# Side-chain changes in a minibinder against a C4-type zinc ribbon domain-containing protein

One glutamate stood out on the target, a C4-type zinc ribbon domain-containing protein from Verrucomicrobiota: three arginines of the starting 72-residue minibinder formed salt bridges with it. All structures and binding effects described here were computed predictions, not experimental findings.

Target sequence: MLFQDPDFQKLLLLHSRDRRYQKLVQELEELPHELDRMDEKIAVEQKSVELALAEWKNLESQNNTLEKEILSKNELIAKQRNRQLEVKKNEEYQALENEISNLLSKIEEQENEQIEVLLKIDDARETAEVAQGKISERVAEMQEQRDKRASLGEERKVETEELKTEIEETRKDVEPSFLATYDRVKKIVSRPPYMAPINDQKCTGCHLRVSNDVVSSVLVEKKITQCDQCGRIVYVER

Starting binder: GRVERGLRQVAELQITLEALAPRLAPRFVGDLRVFFNRIERLLRSPSPRIQERGLDLLRPVRHIAARRLARQ

Here is the predicted structure of the unmutated complex.
């Protein structure tokens, strides 16, 4: 039986190592994209803290501006009330009183706005403090997971190079005619599996029926044989 | 001490605010009610840090309220 042939078993070992190698290469090709996605999520979390702090700082600036403007208007009112004591004409007195009244109205508008800003400052401060605490913890955890994934990737790189060497040595032990067929199939199929068992007269690589000639070639003639449909090396595990 | 004085100041301002509310803009009265209620909650916290937050908020609001309510 071809499956029990020691030379065919060495080809199956080579195929097993090639499959593992291709899987590792695939994982390593995806690793940079996976790490980039993790880094993007971390950056989003850090940006949300920055935005909360900026909002708090902006509100503090608004309050400072309002306080300065109110103070300036109160000083002007005091000055204009002193001028009222010195004027002799009713028209001049009334003009100053109108100006003072307008300044008081503007101050009241700014006081209304300042109370609203002060409430927002307290909310923004708490939001920023909570965000800093919660997000620092989440970022540290996300960074730890990212570092673990990167470390596993480095281990996979070493494993991939070791497996490449194993494959090269295994190829030296494979019967040259078997290896030639195997390499030809690798060009046709492009990705593992390059070898597949037959189940219920179907190639388990492409899932299509194989001819009676293929089954006979494998079981009776004990020849290295390819699937009629996909070209994979087919065998029966017996 | 300071927290107890702050609570008394808030209570006095709340009483004055409600007495003068019909003469004041409704939005201003509503905002001050929210503010004083928040400061009271902060000052009644068992945490010294949260109490200090309440005192920090009370300082500028008391100044604003004193100016505005005195003009009434």
């Amino acid at each position: 039986m071809l499956f029990q042939d020691p030379d065919f078993q060495k080809l199956l070992l080579l195929h097993s190592r090639d499959r593992r190698y291709q899987k590792l290469v695939q994982e390593l090709e995806e690793l940079p994209h996976e790490l980039d996605r993790m880094d993007e999520k971390i950056a989003v979390e850090q940006k949300s803290v920055e935005l909360a702090l900026a909002e708090w700082k902006n509100l503090e600036s608004q309050n400072n501006t309002l306080e300065k403007e109110i103070l300036s208007k109160n000083e002007l009112i005091a000055k204009q009330r002193n001028r009222q004591l010195e004027v002799k004409k009713n028209e001049e007195y009334q003009a100053l009183e109108n100006e003072i009244s307008n300044l008081l109205s503007k101050i009241e508008e700014q006081e209304n706005e300042q109370i609203e800003v002060l409430l927002k400052i307290d909310d923004a401060r708490e939001t920023a403090e909570v965000a800093q605490g919660k997000i620092s913890e989440r970022v540290a955890e996300m960074q730890e997971q990212r570092d673990k994934r990167a470390s596993l990737g480095e281990e996979r790189k070493v494993e991939t190079e070791e497996l490449k060497t194993e494959i090269e040595e295994t190829r030296k032990d494979v019967e040259p005619s078997f290896l030639a067929t195997y390499d030809r199939v690798k060009k046709i199929v492009s990705r593992p599996p390059y070898m597949a068992p037959i189940n219920d007269q179907k190639c388990t690589g492409c899932h299509l029926r194989v001819s009676n000639d293929v089954v006979s070639s494998v079981l009776v003639e004990k020849k290295i044989t390819q699937c009629d449909q996909c070209g994979r090396i087919v065998y029966v595990e017996r | 001490g300071r927290v107890e004085r702050g609570l008394r100041q808030v209570a006095e301002l709340q009483i004055t605010l409600e007495a003068l509310a019909p003469r004041l803009a409704p939005r201003f009265v509503g905002d001050l009610r929210v503010f004083f209620n928040r400061i009271e909650r902060l000052l009644r916290s068992p945490s010294p840090r949260i109490q200090e937050r309440g005192l920090d908020l009370l300082r500028p609001v008391r100044h604003i309220a004193a100016r505005r309510l005195a003009r009434q």

That glutamate, E111, lay on a target helix where acidic residues surrounded a hydrophobic patch of I115, L118 and L119. The binder faced it with helices 2 and 3. Each mutant was built on and compared with the working design, the best sequence up to that point.

## 1. R27→N

Mutant: R27→N; predicted classification: affinity-neutral. R27, on binder helix 2, had formed a salt bridge with target E116. Asparagine found no lasting partner, while binder D31 gained contact with target I115. The bridge appeared dispensable, and the starting sequence remained the working design.

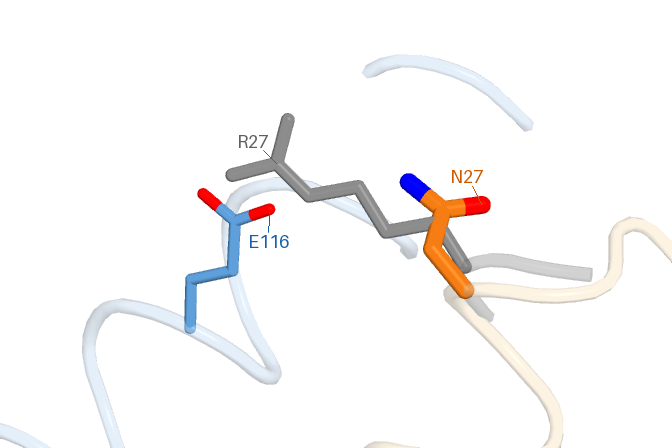
R27→N beside target E116, with the old side chain in gray, the new one in orange and the target's residues in blue. Each close-up shows one of several predicted models, with close polar atoms joined by dashes; the discussion ignores those that don't recur across predictions.

## 2. F28→K + F35→D

Predicted affinity for the F28→K + F35→D variant went down sharply. On helix 2, F28 had rested against target N112, and F35 against target L118 and L119. With both replaced, the binder could not be placed reliably. A carboxylate beside two leucines was plausibly costly, since burying a charge strips away its water, but neither change was tested alone. The pair was dropped.

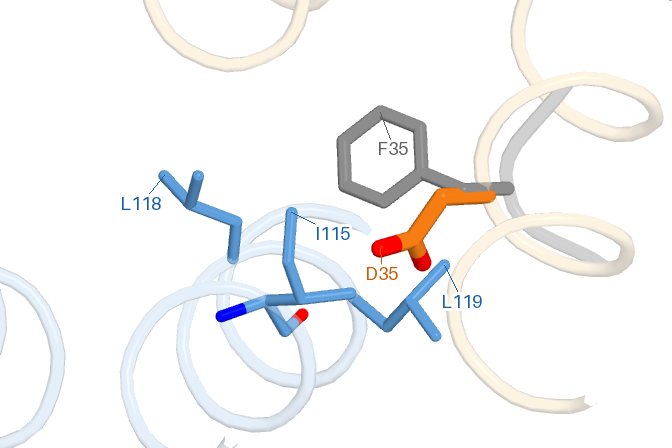
F35→D, with the variant overlaid on the earlier design's pose, near target I115, L118 and L119.

## 3. I64→V

If I had to sum up the prediction for I64→V in a word, it'd be better. Valine, one carbon smaller, kept this helix 3 position against target E111, Q114 and I115. Nearby, binder F28 gained contact with target I115 and binder D31 with I115 and L119, while binder V61 lost I115. The shorter side chain may have let helix 2 settle closer. V64 entered the working design.

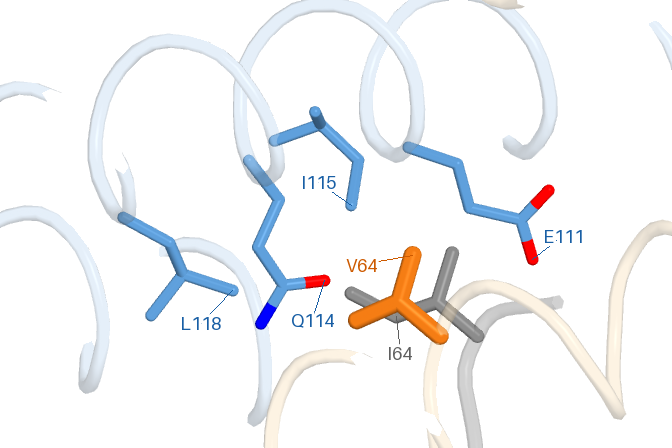
I64→V with target E111, Q114, I115 and L118.

## 4. R71→L

Mutant: R71→L; predicted classification: strongly affinity-reducing. R71, near the end of binder helix 3, had paired with target E111, and the leucine mutant had no dependable binding geometry. Leucine cannot form a salt bridge, so the change probably removed an electrostatic anchor. R71 stayed.

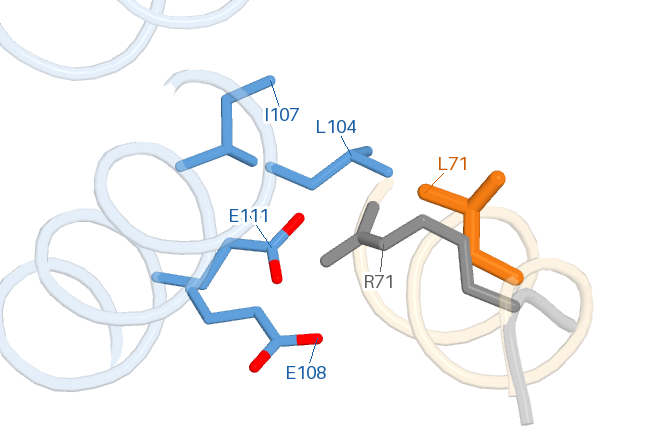
R71→L, with the variant overlaid on the earlier design's pose, near target L104, I107, E108 and E111.

## 5. H63→N

Predicted affinity for the H63→N variant fell steeply. H63, on helix 3, had hydrogen-bonded to target E67, whereas asparagine held no stable contact. Binder R67 also lost its salt bridge to target E111, although binder R49 gained one to target E129. Asparagine can form hydrogen bonds too, but may have been too short to reach. H63 was retained.

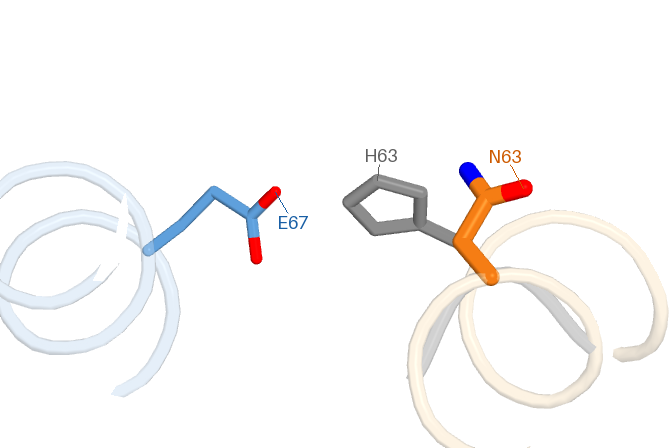
H63→N with target E67.

## 6. D31→S + N37→D

In a word, the prediction for D31→S + N37→D was better. On helix 2, D31 had lain against target I115 and L119, close to the like charge of E116. Serine only grazed target I115 and E116, and binder V34 picked up contact with L119. Position 37, on the same helix, had no regular target contact before or after. Relief of charge repulsion seemed the likeliest explanation, though the two changes were not separated. Both were carried forward.

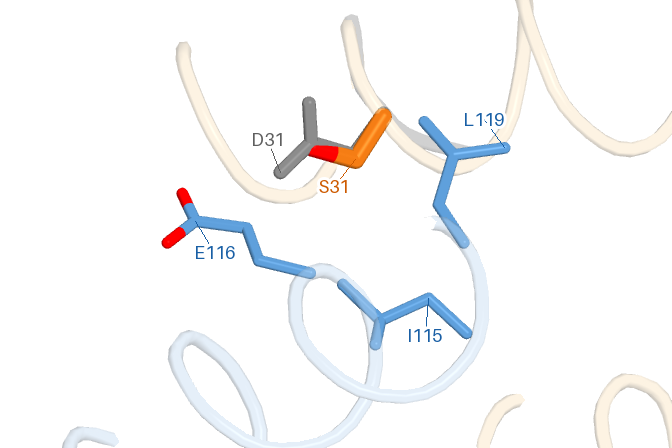
D31→S with target I115, E116 and L119.

## 7. R38→D + R67→K

Mutant: R38→D + R67→K; predicted classification: strongly affinity-reducing. R38, on helix 2, had formed salt bridges with target D122 and D123. R67, on helix 3, had bridged target E67 and E111, touched I70 and hydrogen-bonded to Q114. The mutant gave no trustworthy complex and was dropped. Lysine preserved a positive charge, whereas aspartate set an acid opposite two others, so I suspected R38→D more, without a single change to confirm it.

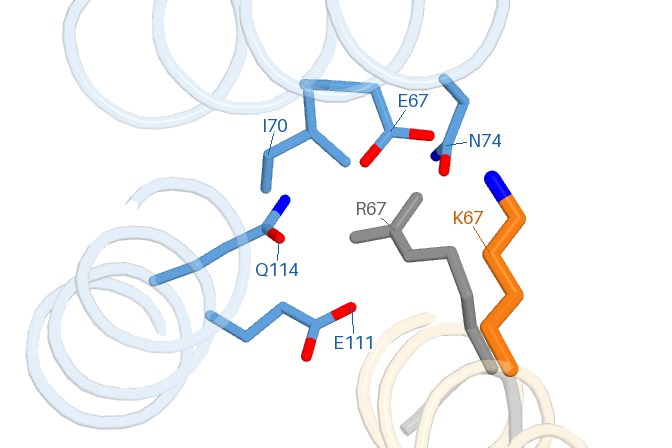
R67→K with target E67, I70, N74, E111 and Q114.

## 8. V64→N

Predicted affinity for the V64→N variant dropped a long way. V64, on helix 3, had sat against target Q114 and I115. Asparagine kept no consistent contact, and the binder adopted a different pose. A polar amide apparently suited the surface of I115 much less than either valine or isoleucine did. The working design kept V64.

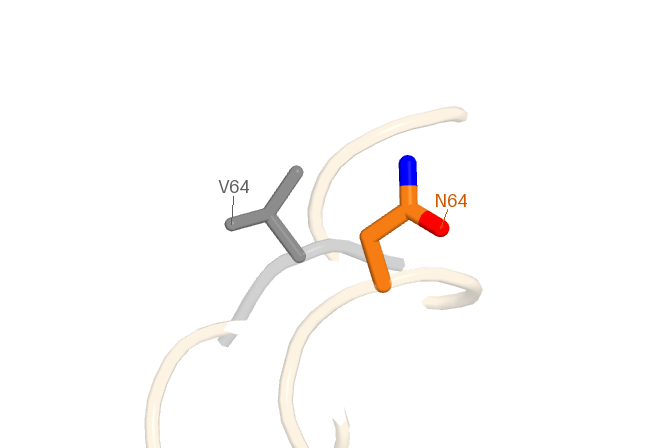
V64→N, with the old binder overlaid on the new pose and no target residue near enough to draw.

## 9. R67→L

My word for the R67→L prediction would be worse, and by a wide margin. Leucine could supply neither the salt bridges from helix 3 to target E67 and E111 nor the hydrogen bond to Q114, and no convincing bound arrangement emerged. A position between two glutamates probably called for a positive charge. The change was discarded.

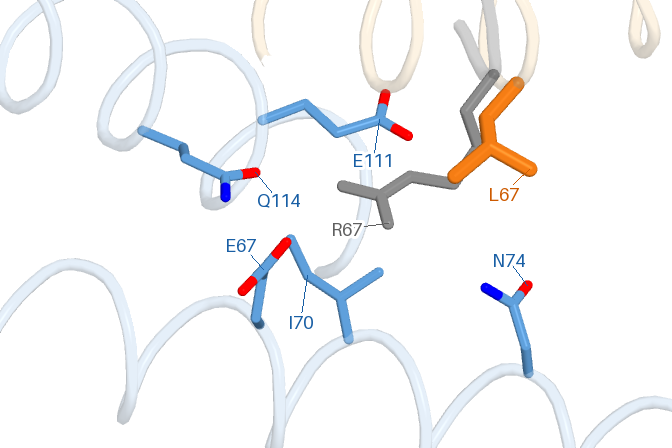
R67→L with target E67, I70, N74, E111 and Q114.

## 10. F35→A

Mutant: F35→A; predicted classification: affinity-enhancing. The phenylalanine on helix 2 had covered target I115, L118 and L119, while alanine reached only L119. However, binder S31 gained a hydrogen bond to target E116, and binder R38 now leaned on target L119 and hydrogen-bonded to its backbone. Binder R53 was also no longer close to the like charge of target R125.

The bulky ring may have held its neighbors away from their partners. Alanine would relieve that crowding while remaining nonpolar, unlike the aspartate in mutant 2. A35 joined the working design.

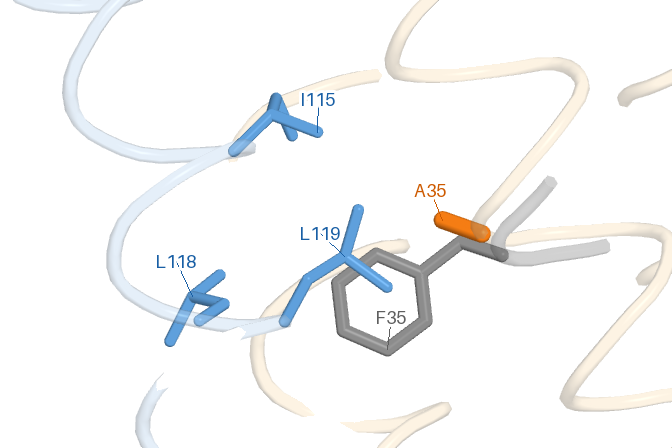
F35→A with target I115, L118 and L119.

## 11. V61→Y

Predicted affinity for the V61→Y variant went far down. V61, on helix 3, had been in contact with target L118, and with tyrosine the binder's placement became uncertain. The space between the helices was probably too tight for an aromatic ring, so V61 stayed.

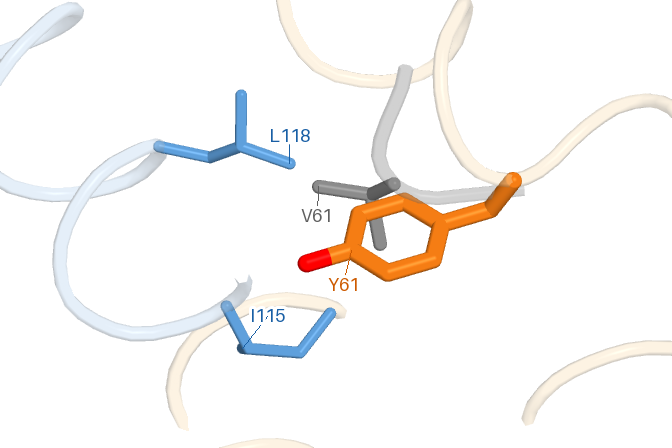
V61→Y, with the variant overlaid on the earlier design's pose, near target I115 and L118.

## 12. R68→D

Summed up briefly, the prediction for R68→D was much worse. R68, on helix 3, had stretched along target E108 and E111, forming a salt bridge with E111 and a hydrogen bond with N112. The aspartate mutant had no well-defined pose, plausibly because the two glutamates repelled the new carboxylate. It was not kept.

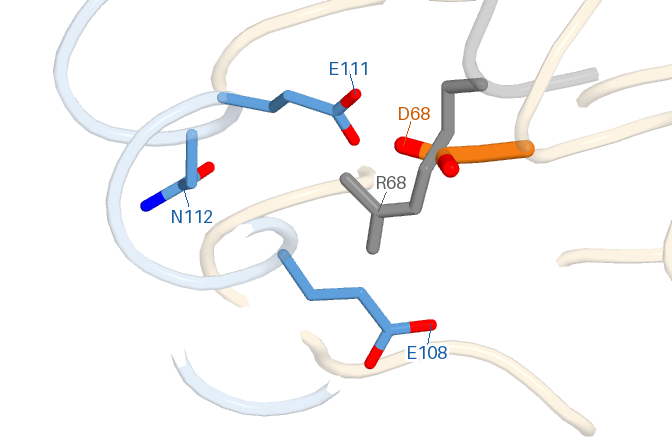
R68→D with target E108, E111 and N112.

## 13. P60→M + R68→N

Mutant: P60→M + R68→N; predicted classification: affinity-neutral. On helix 3, methionine met target L118 as proline had, and asparagine replaced the arginine's contacts with a hydrogen bond to target E111. Binder S31 lost its bond to target E116, and binder V61 lost contact with L118. Position 68 seemed to accept a neutral hydrogen-bond donor more readily than an acid, although methionine, a better helix former than proline, could have masked a cost. The working design was unchanged.

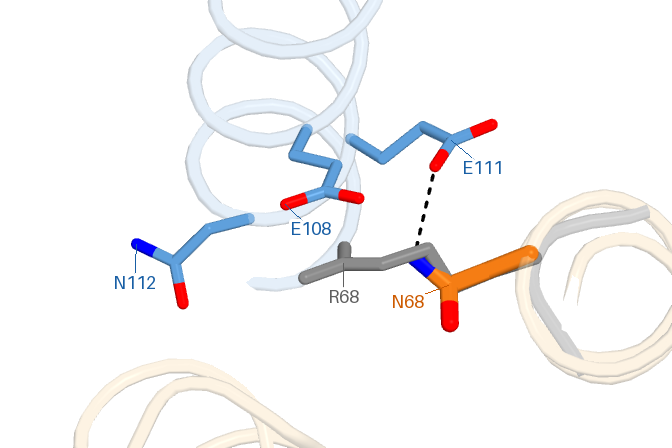
R68→N with target E108, E111 and N112.

## 14. R27→H + R67→K

Predicted affinity for the R27→H + R67→K variant stayed about the same. On helix 2, histidine kept the arginine's contact with target N112 but lost the bridge to E116, and binder S31 lost its bond to E116 too. On helix 3, lysine merely brushed target E67, giving up the bridges to E67 and E111 and the bond to Q114. Set beside R67→L, this suggested that positive charge mattered more there than exact contacts. Neither change was adopted.

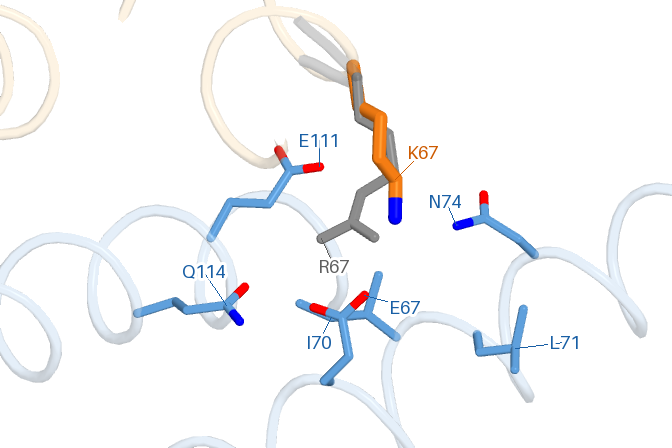
R67→K with target E67, I70, L71, N74, E111 and Q114.

## 15. R38→Q + I50→L

If one word had to cover the prediction for R38→Q + I50→L, it'd be neutral. On helix 2, glutamine traded the arginine's contacts with target L119, D122 and D123 for a hydrogen bond to D122. Position 50, on helix 3, did not engage the target with either side chain. An uncharged polar residue thus seemed adequate at 38, consistent with repulsion having been the trouble in mutant 7. The working design stood.

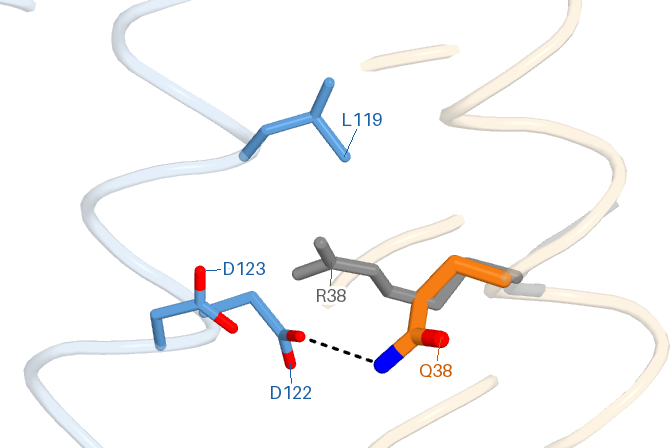
R38→Q with target L119, D122 and D123.

## 16. R49→E + R67→K

Mutant: R49→E + R67→K; predicted classification: affinity-neutral. On helix 3, R49 had bridged target E126 and E129, and R67 had engaged target E67, E111 and Q114. Neither replacement held a persistent contact, so the contacts did not explain the tolerance. Position 49 may have been peripheral, and lysine may still have attracted the acidic surface from a distance. The pair was not carried forward.

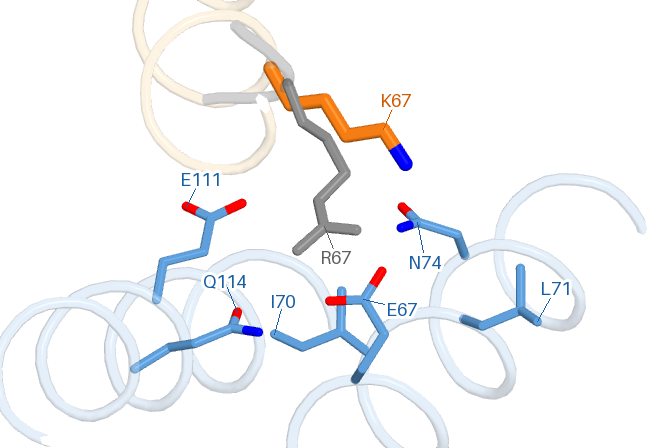
R67→K near target E67, I70, L71, N74, E111 and Q114.

## The final design and what the target favored

Mutant 10 was the best design overall. It carried D31→S + F35→A + N37→D + I64→V, had a confidently modelled interface, and was predicted to bind far better than the start.

Final binder: GRVERGLRQVAELQITLEALAPRLAPRFVGSLRVAFDRIERLLRSPSPRIQERGLDLLRPVRHVAARRLARQ

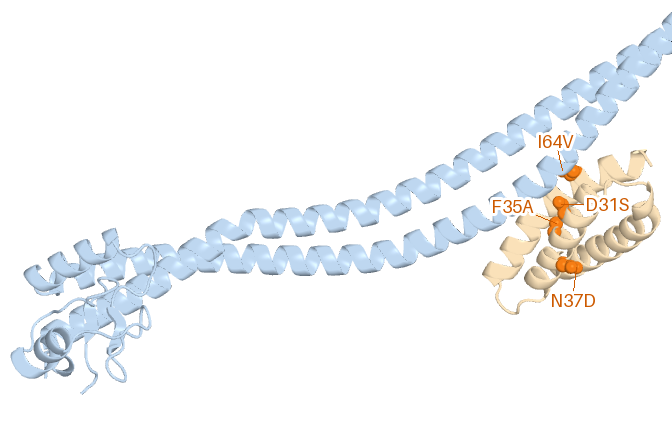
The whole final complex, with the target in pale blue, the binder in pale orange and the side chains that differ from the start as orange spheres.

The predictions favored compact nonpolar side chains over the target's I115, L118 and L119. Binder A35, V61 and V64 filled that role, flanked by F28, L32, V34, L57 and P60. Alanine outranked phenylalanine at 35, and valine outranked tyrosine at 61 and both isoleucine and asparagine at 64. Small, uncharged S31 appeared to suit target E116, though it was only tested together with D37.

Around that patch, the predictions favored positive charges and hydrogen-bond donors, especially binder R71 facing target E111, binder H63 facing target E67, and arginine or lysine at binder position 67. Binder positions 38 and 68 accepted neutral amides in paired changes, while the salt bridges from 27 and 49 appeared optional. The choices to avoid were aromatic bulk at 35 or 61, a polar residue at 64, asparagine at 63, leucine at 67 or 71, and an acid at 68 or, less certainly, at 31, 35 or 38.